# Designing a minibinder for a bacterial acyl-CoA thioesterase

How does a small helical protein grip a surface made mostly of loops? This site on a bacterial acyl-CoA thioesterase mixes charged lysines, nonpolar side chains and exposed backbone, each calling for different chemistry. All structures and binding outcomes here are computed predictions, not measurements.

Target sequence: MISYTFSTKVFYKDIDKMGIVYYSRYLEFFEQARTETLNNINLKIKNLEILGFYLPVIKVECTYLKSVRLEDIINIKCRIFSIPKSKLRFDYDVYKNDEKVKVASGFTEHAFLNIKKNKPVKPPTSLLNKIKAYF

Starting binder, 70 residues: GEEELERRLRRAIDEEFGGDSSRLSDEDIDDILDYAAVVDAWQRIYGPSEPLSRREVERLAFEVWRESQR

Each variant is built from and compared with the template, the best design so far.

## W42I, Y46M and E67Y

Which way does predicted affinity move with these substitutions?

Prediction: Sharply downward. In the template, binder W42 rests against target L113, N118, K119 and P120. Binder Y46 meets target P56 and the V57 backbone, while binder E67 forms a salt bridge with target K119. The variant has no reliable pose, so the damage cannot be apportioned.

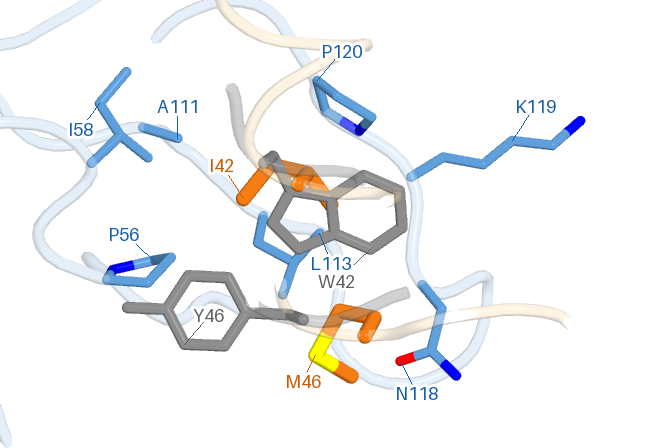
W42I and Y46M near target P56, L113 and P120, with old side chains gray, new ones orange and target residues blue. These views use one predicted model apiece and draw its polar contacts as dashes; the text goes by what most predictions agree on, which may be fewer bonds.

## D31Y, Y35D and E67Q

Claim: this variant and the template are predicted to bind about equally. True or false?

Prediction: False; the variant binds far worse. Its placement is uncertain. It gives up the salt bridges to target K85 and K119, along with the binder Y35 ring that lay against target S86 and K122. Any of these losses could matter.

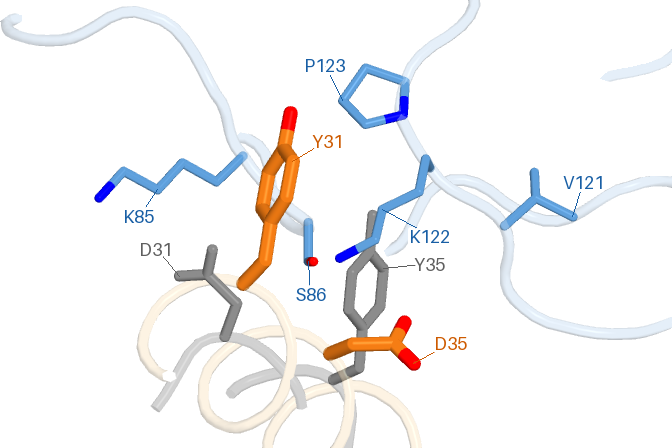
Y35D and D31Y near target K85, S86 and K122.

## E67F

Does E67F make the binder less effective in the model?

Prediction: Yes, less effective. Glutamate paired with target K119, whereas phenylalanine finds no lasting contact. Because this substitution comes alone, it suggests that the charge pair is useful.

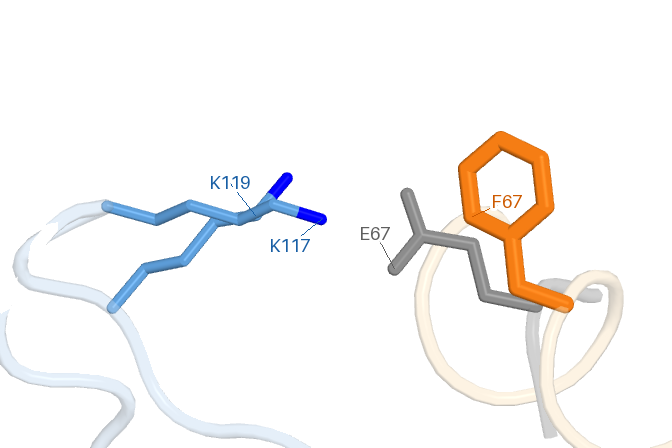
E67F near target K117 and K119.

## A41V, Y46P and E67N

Would you expect these substitutions to leave the binder less sticky?

Prediction: Yes, far less sticky. No dependable pose emerges. Valine adds bulk where binder A41 touched target I58, and asparagine lacks the charge that paired with target K119. Proline removes the Y46 ring and may also distort the binder's second helix.

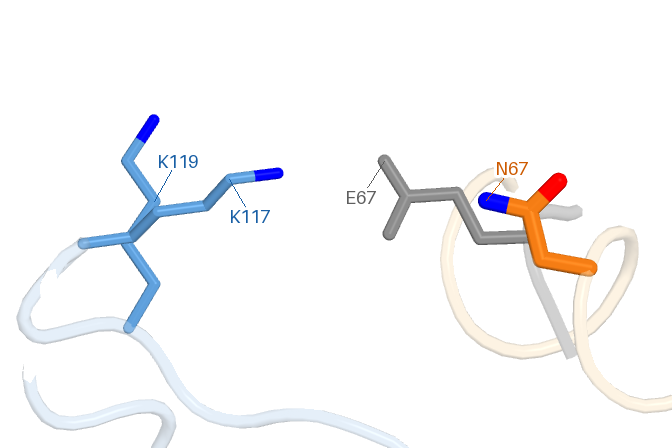
E67N near target K117 and K119.

## D34S, A41R and Y46R

What do these substitutions do to predicted binding?

Prediction: They weaken it. Binder D34 only grazed target S86, but A41 and Y46 covered target I58 and P56. Charged arginines plausibly suit that nonpolar patch poorly, though there is no trustworthy pose to confirm it.

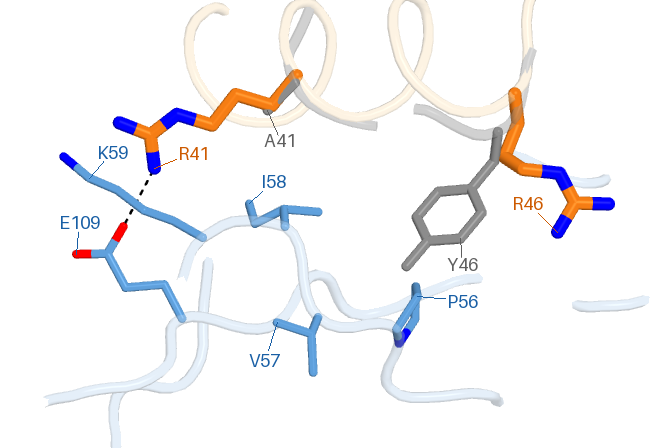
A41R and Y46R near target P56, V57 and I58.

## W42M

In which direction does W42M shift computed affinity?

Prediction: Downward. Methionine keeps target L113 and P120 and reaches P56, I58 and A111, but lets go of N118 and K119. Binder E67 also loses its salt bridge. A flexible chain seems a poor replacement for a broad ring here.

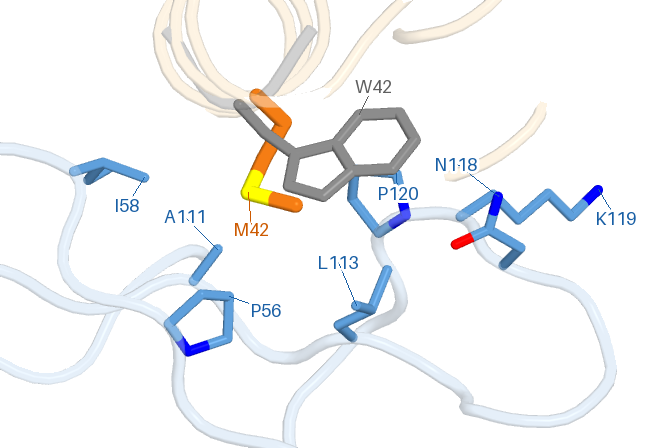
W42M among target P56, I58, L113 and P120.

## E27F, D34E and E67L

True or false: this variant should bind about as well as the template.

Prediction: False; it binds far worse. The model cannot place it with confidence. Nonpolar residues replace the glutamates that paired with target K85 and K119, and the longer acid at binder position 34 evidently does not compensate.

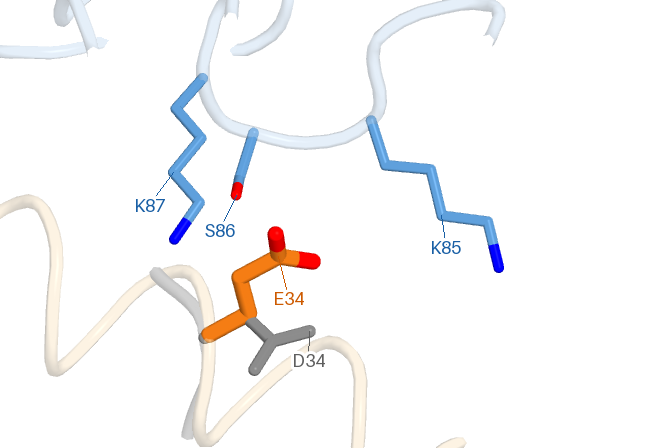
D34E near target K85, S86 and K87.

## Q69Y

Is Q69Y predicted to make the binder less effective?

Prediction: No, more effective. Glutamine had no lasting contact, whereas tyrosine lies against target K122 and L128. Binder S68 leaves target K122, but binder W65 and E67 gain backbone hydrogen bonds to that lysine, and binder R70 gains one to target T125. The ring appears to anchor the binder's tail. This variant becomes the template.

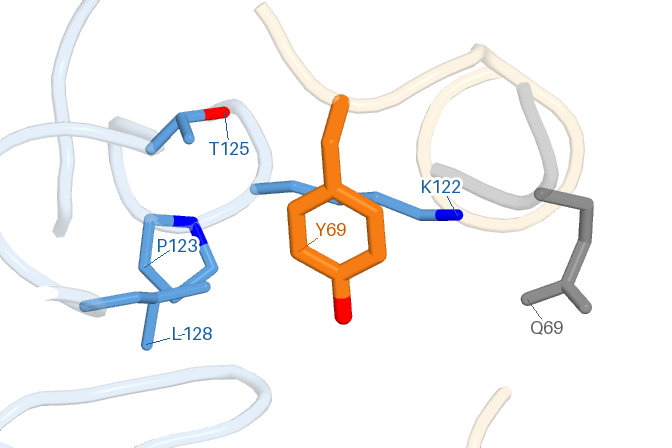
Q69Y near target K122, T125 and L128, with the old binder superimposed on the new pose.

## F17L, V64I and W65F

Does the modelled binder lose stickiness with these substitutions?

Prediction: No, it becomes stickier. Binder V64 touched target V121 in this template, and the larger isoleucine reaches P120 too. Binder position 65 keeps its backbone hydrogen bond to target K122, and position 17 stays off the interface. Fuller packing at 64 is a plausible cause, but it is not isolated. All three substitutions carry forward.

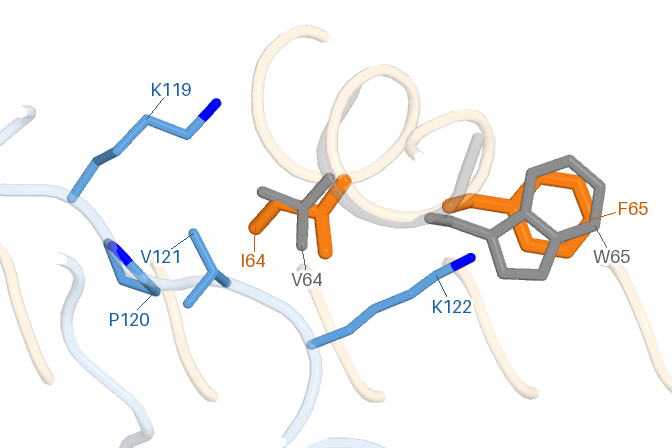
V64I and W65F near target P120, V121 and K122.

## D28E, E58F and R70L

How do these substitutions affect predicted binding?

Prediction: It holds steady. Binder positions 28 and 58 have no stable target contact before or after. Binder L70 meets target F53 but keeps only part of the hydrogen bonding to T125, perhaps an even trade. The template is unchanged.

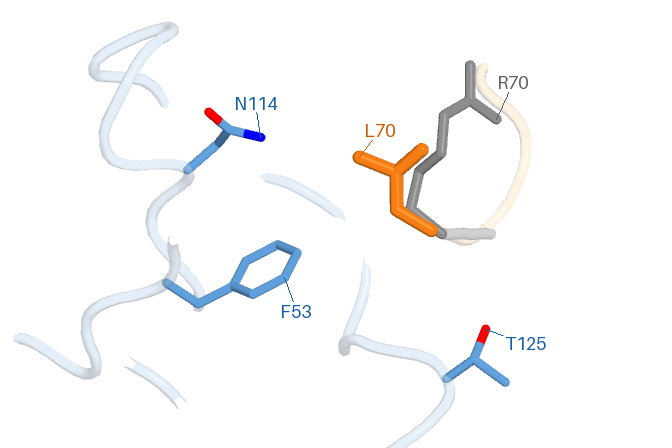
R70L near target F53, N114 and T125.

## R70L

Where does predicted affinity go with R70L alone?

Prediction: It stays about level. Arginine's backbone hydrogen-bonded to target T125, while leucine here only brushes P124 and T125. Those bonds seem to contribute little, and the template keeps its arginine.

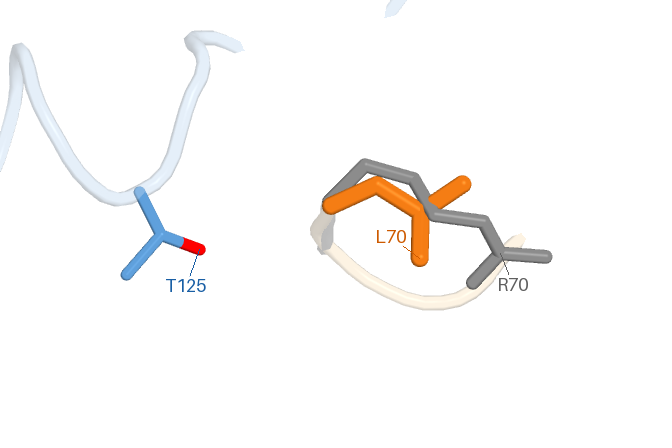
R70L near target T125.

## D34Y, W42T and F65E

Claim: this variant roughly matches the template in predicted binding. Is that true?

Prediction: False; it binds far worse. Threonine at binder position 42 keeps target P120 but abandons L113 and N118. Contacts at binder positions 34 and 65 are unchanged, and V38 gains target P120. Losing the large ring is the likeliest cause, though the other substitutions may contribute.

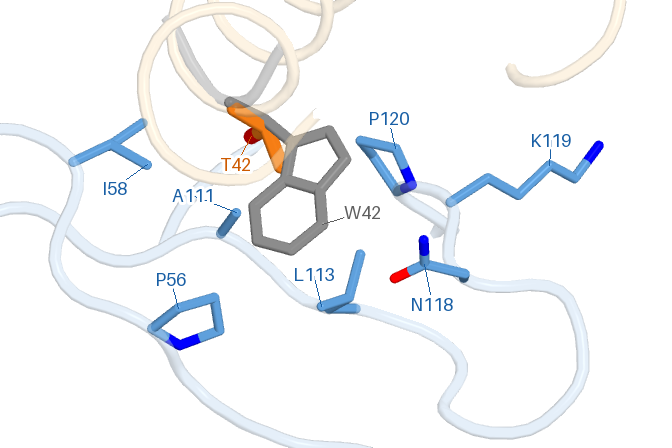
W42T near target L113, N118 and P120.

## W42F

Does W42F reduce the binder's predicted effectiveness?

Prediction: No, it is about equally effective. Phenylalanine preserves the contacts with target L113, N118 and P120 and adds P56, while binder V38 also reaches target P120. Set beside methionine and threonine, this suggests that a flat, nonpolar ring suits the position. The template retains tryptophan.

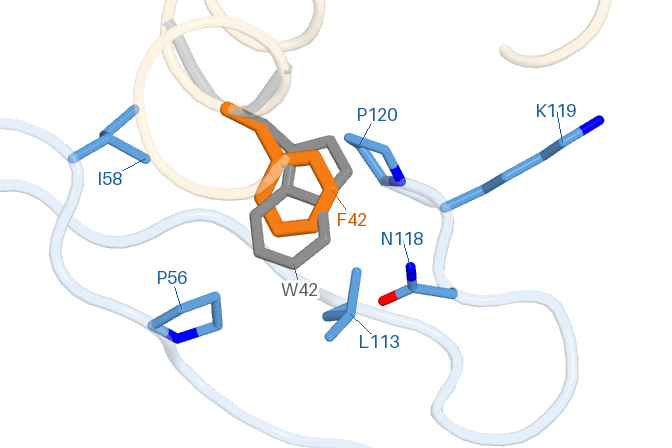
W42F among target P56, L113, N118 and P120.

## D31V, I64L and E67I

Do you expect a less sticky binder from these substitutions?

Prediction: Yes, much less sticky. No credible pose is found. The acids facing target K85 and K119 are gone, and the side chain against P120 and V121 changes shape. The result fits the earlier losses with binder E67 replaced, without singling that position out.

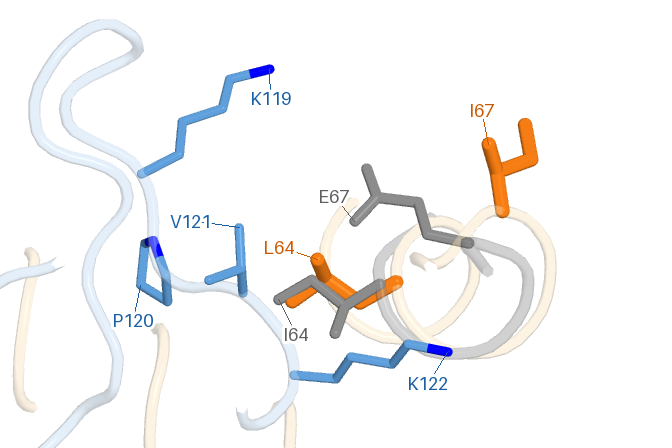
I64L and E67I near target K119, P120 and V121.

## D31Y, Y35L and R70L

What happens to computed binding with these substitutions?

Prediction: It strengthens. Binder Y31 trades a salt bridge for packing against target K85 and S86, plus a hydrogen bond to the K85 backbone. Binder Y35 previously supplied such a bond, and its leucine replacement touches only target S86. Binder L70 adds target F53 while staying bonded to T125.

R70L alone changed little, which points toward the other two substitutions or the combination. D31Y fared badly alongside Y35D and E67Q, so its context seems to matter. All three substitutions enter the template.

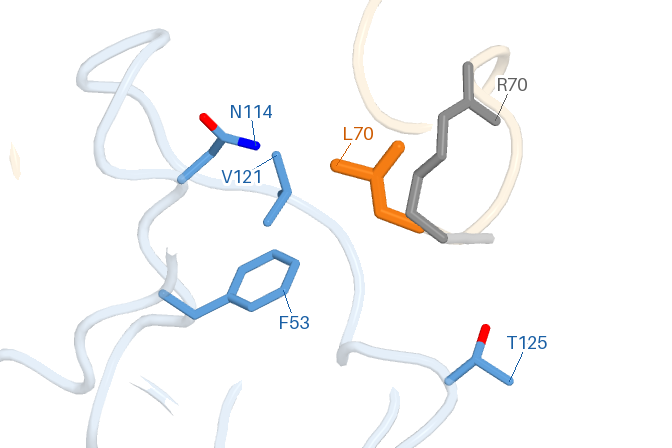
R70L near target F53, V121 and T125.

## R54L

Which way does R54L move modelled affinity?

Prediction: Nowhere to speak of. Neither arginine nor leucine at this position on the binder's third helix makes steady contact with the target. The template stays as it is.

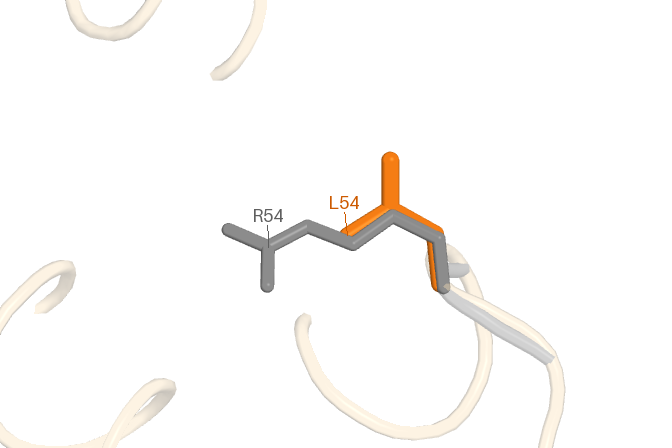
R54L, with no target residue close enough to draw.

## F65Q, Y69M and L70T

True or false: predicted binding is about the same with these substitutions.

Prediction: False; it is far worse. All three binder positions disengage, giving up their hold on target K122, L128, F53 and T125. Losing the Y69 anchor may release the tail, although its effect is not separated from the others.

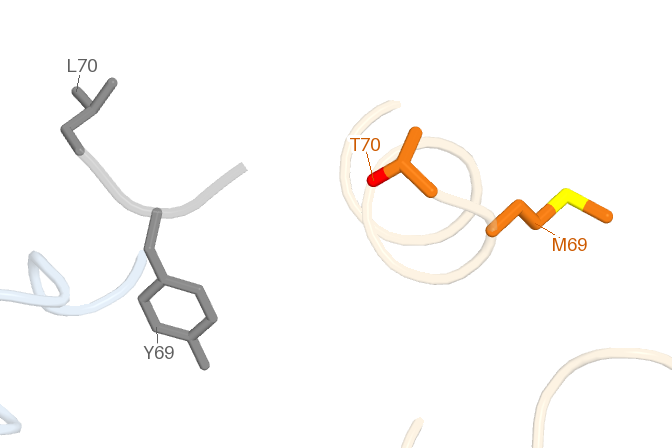
Y69M and L70T, with the old binder superimposed on the new pose and no target residue close enough to draw.

## Y31D, W42Y and Y69Q

Is the modelled binder less effective with these substitutions?

Prediction: Yes, far less effective. Binder D31 regains its salt bridge to target K85, and binder Y42 trades target N118 and K119 for P56. Binder Q69 makes no lasting contact, the tail's backbone hydrogen bonds to target K122 vanish, and binder L70 leaves target F53. Binder L35 and S68 now touch that lysine, apparently without compensating.

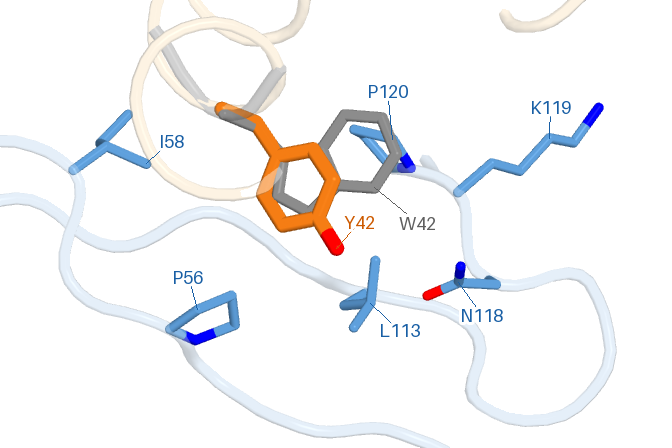
W42Y among target P56, L113, N118 and P120.

## V39I, W42Y and Y69Q

Should these substitutions make the binder less sticky?

Prediction: Yes, far less sticky. Binder I39 touches target P120 as valine did, and binder Y42 hydrogen-bonds to target N118. However, binder Q69 is again disengaged, I64 slides from target P120 and V121 to K122, and binder F65 loses its backbone hydrogen bond. The loosened tail implicates Y69Q, but W42Y accompanies it both times and may share responsibility.

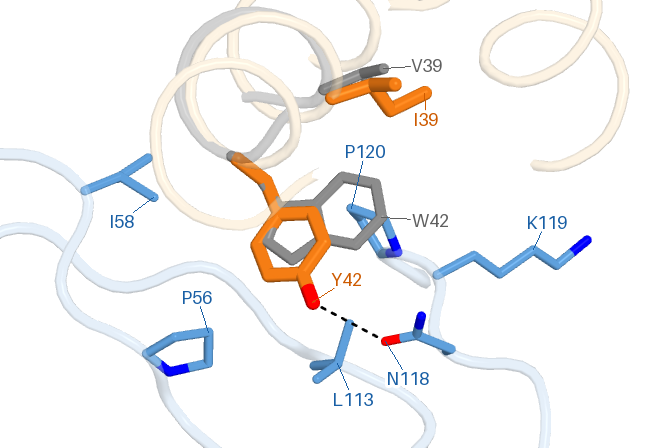
W42Y and V39I near target L113, N118 and P120.

## What this target wants

The best design carries F17L, D31Y, Y35L, V64I, W65F, Q69Y and R70L. It is predicted to bind far better than the starting binder, with a confidently modelled interface.

Final sequence: GEEELERRLRRAIDEELGGDSSRLSDEDIDYILDLAAVVDAWQRIYGPSEPLSRREVERLAFEIFRESYL

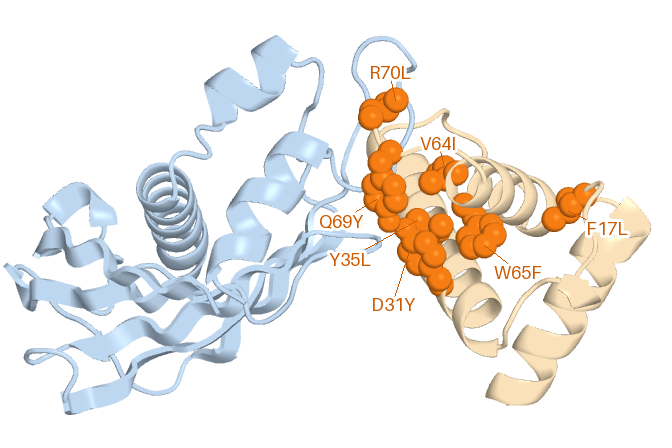
The final complex, with the target pale blue, the binder pale orange and side chains that differ from the start as orange spheres.

Along the binder's second helix, the predictions favor a nonpolar face. V38, V39, A41, I45 and Y46 cover the patch around target P56, I58, A111 and P120, and position 42 prefers tryptophan or phenylalanine against target L113 and P120. Binder Y31 with L35 suits the target's K85 and S86 loop, though these were only introduced together.

Toward the tail, the predictions favor glutamate at binder position 67 for target K119, and tyrosine at 69 for target K122 and L128. Binder I64 fits against target P120 and V121, while position 70 accepts arginine or leucine. Substitutions away from the interface, at binder positions 28, 54 and 58, show little effect.

The predictions discourage removing the charge at binder position 67 or the ring at 42 or 69. With less certainty, they also warn against arginine at 41 and 46, proline at 46 and aspartate at 35.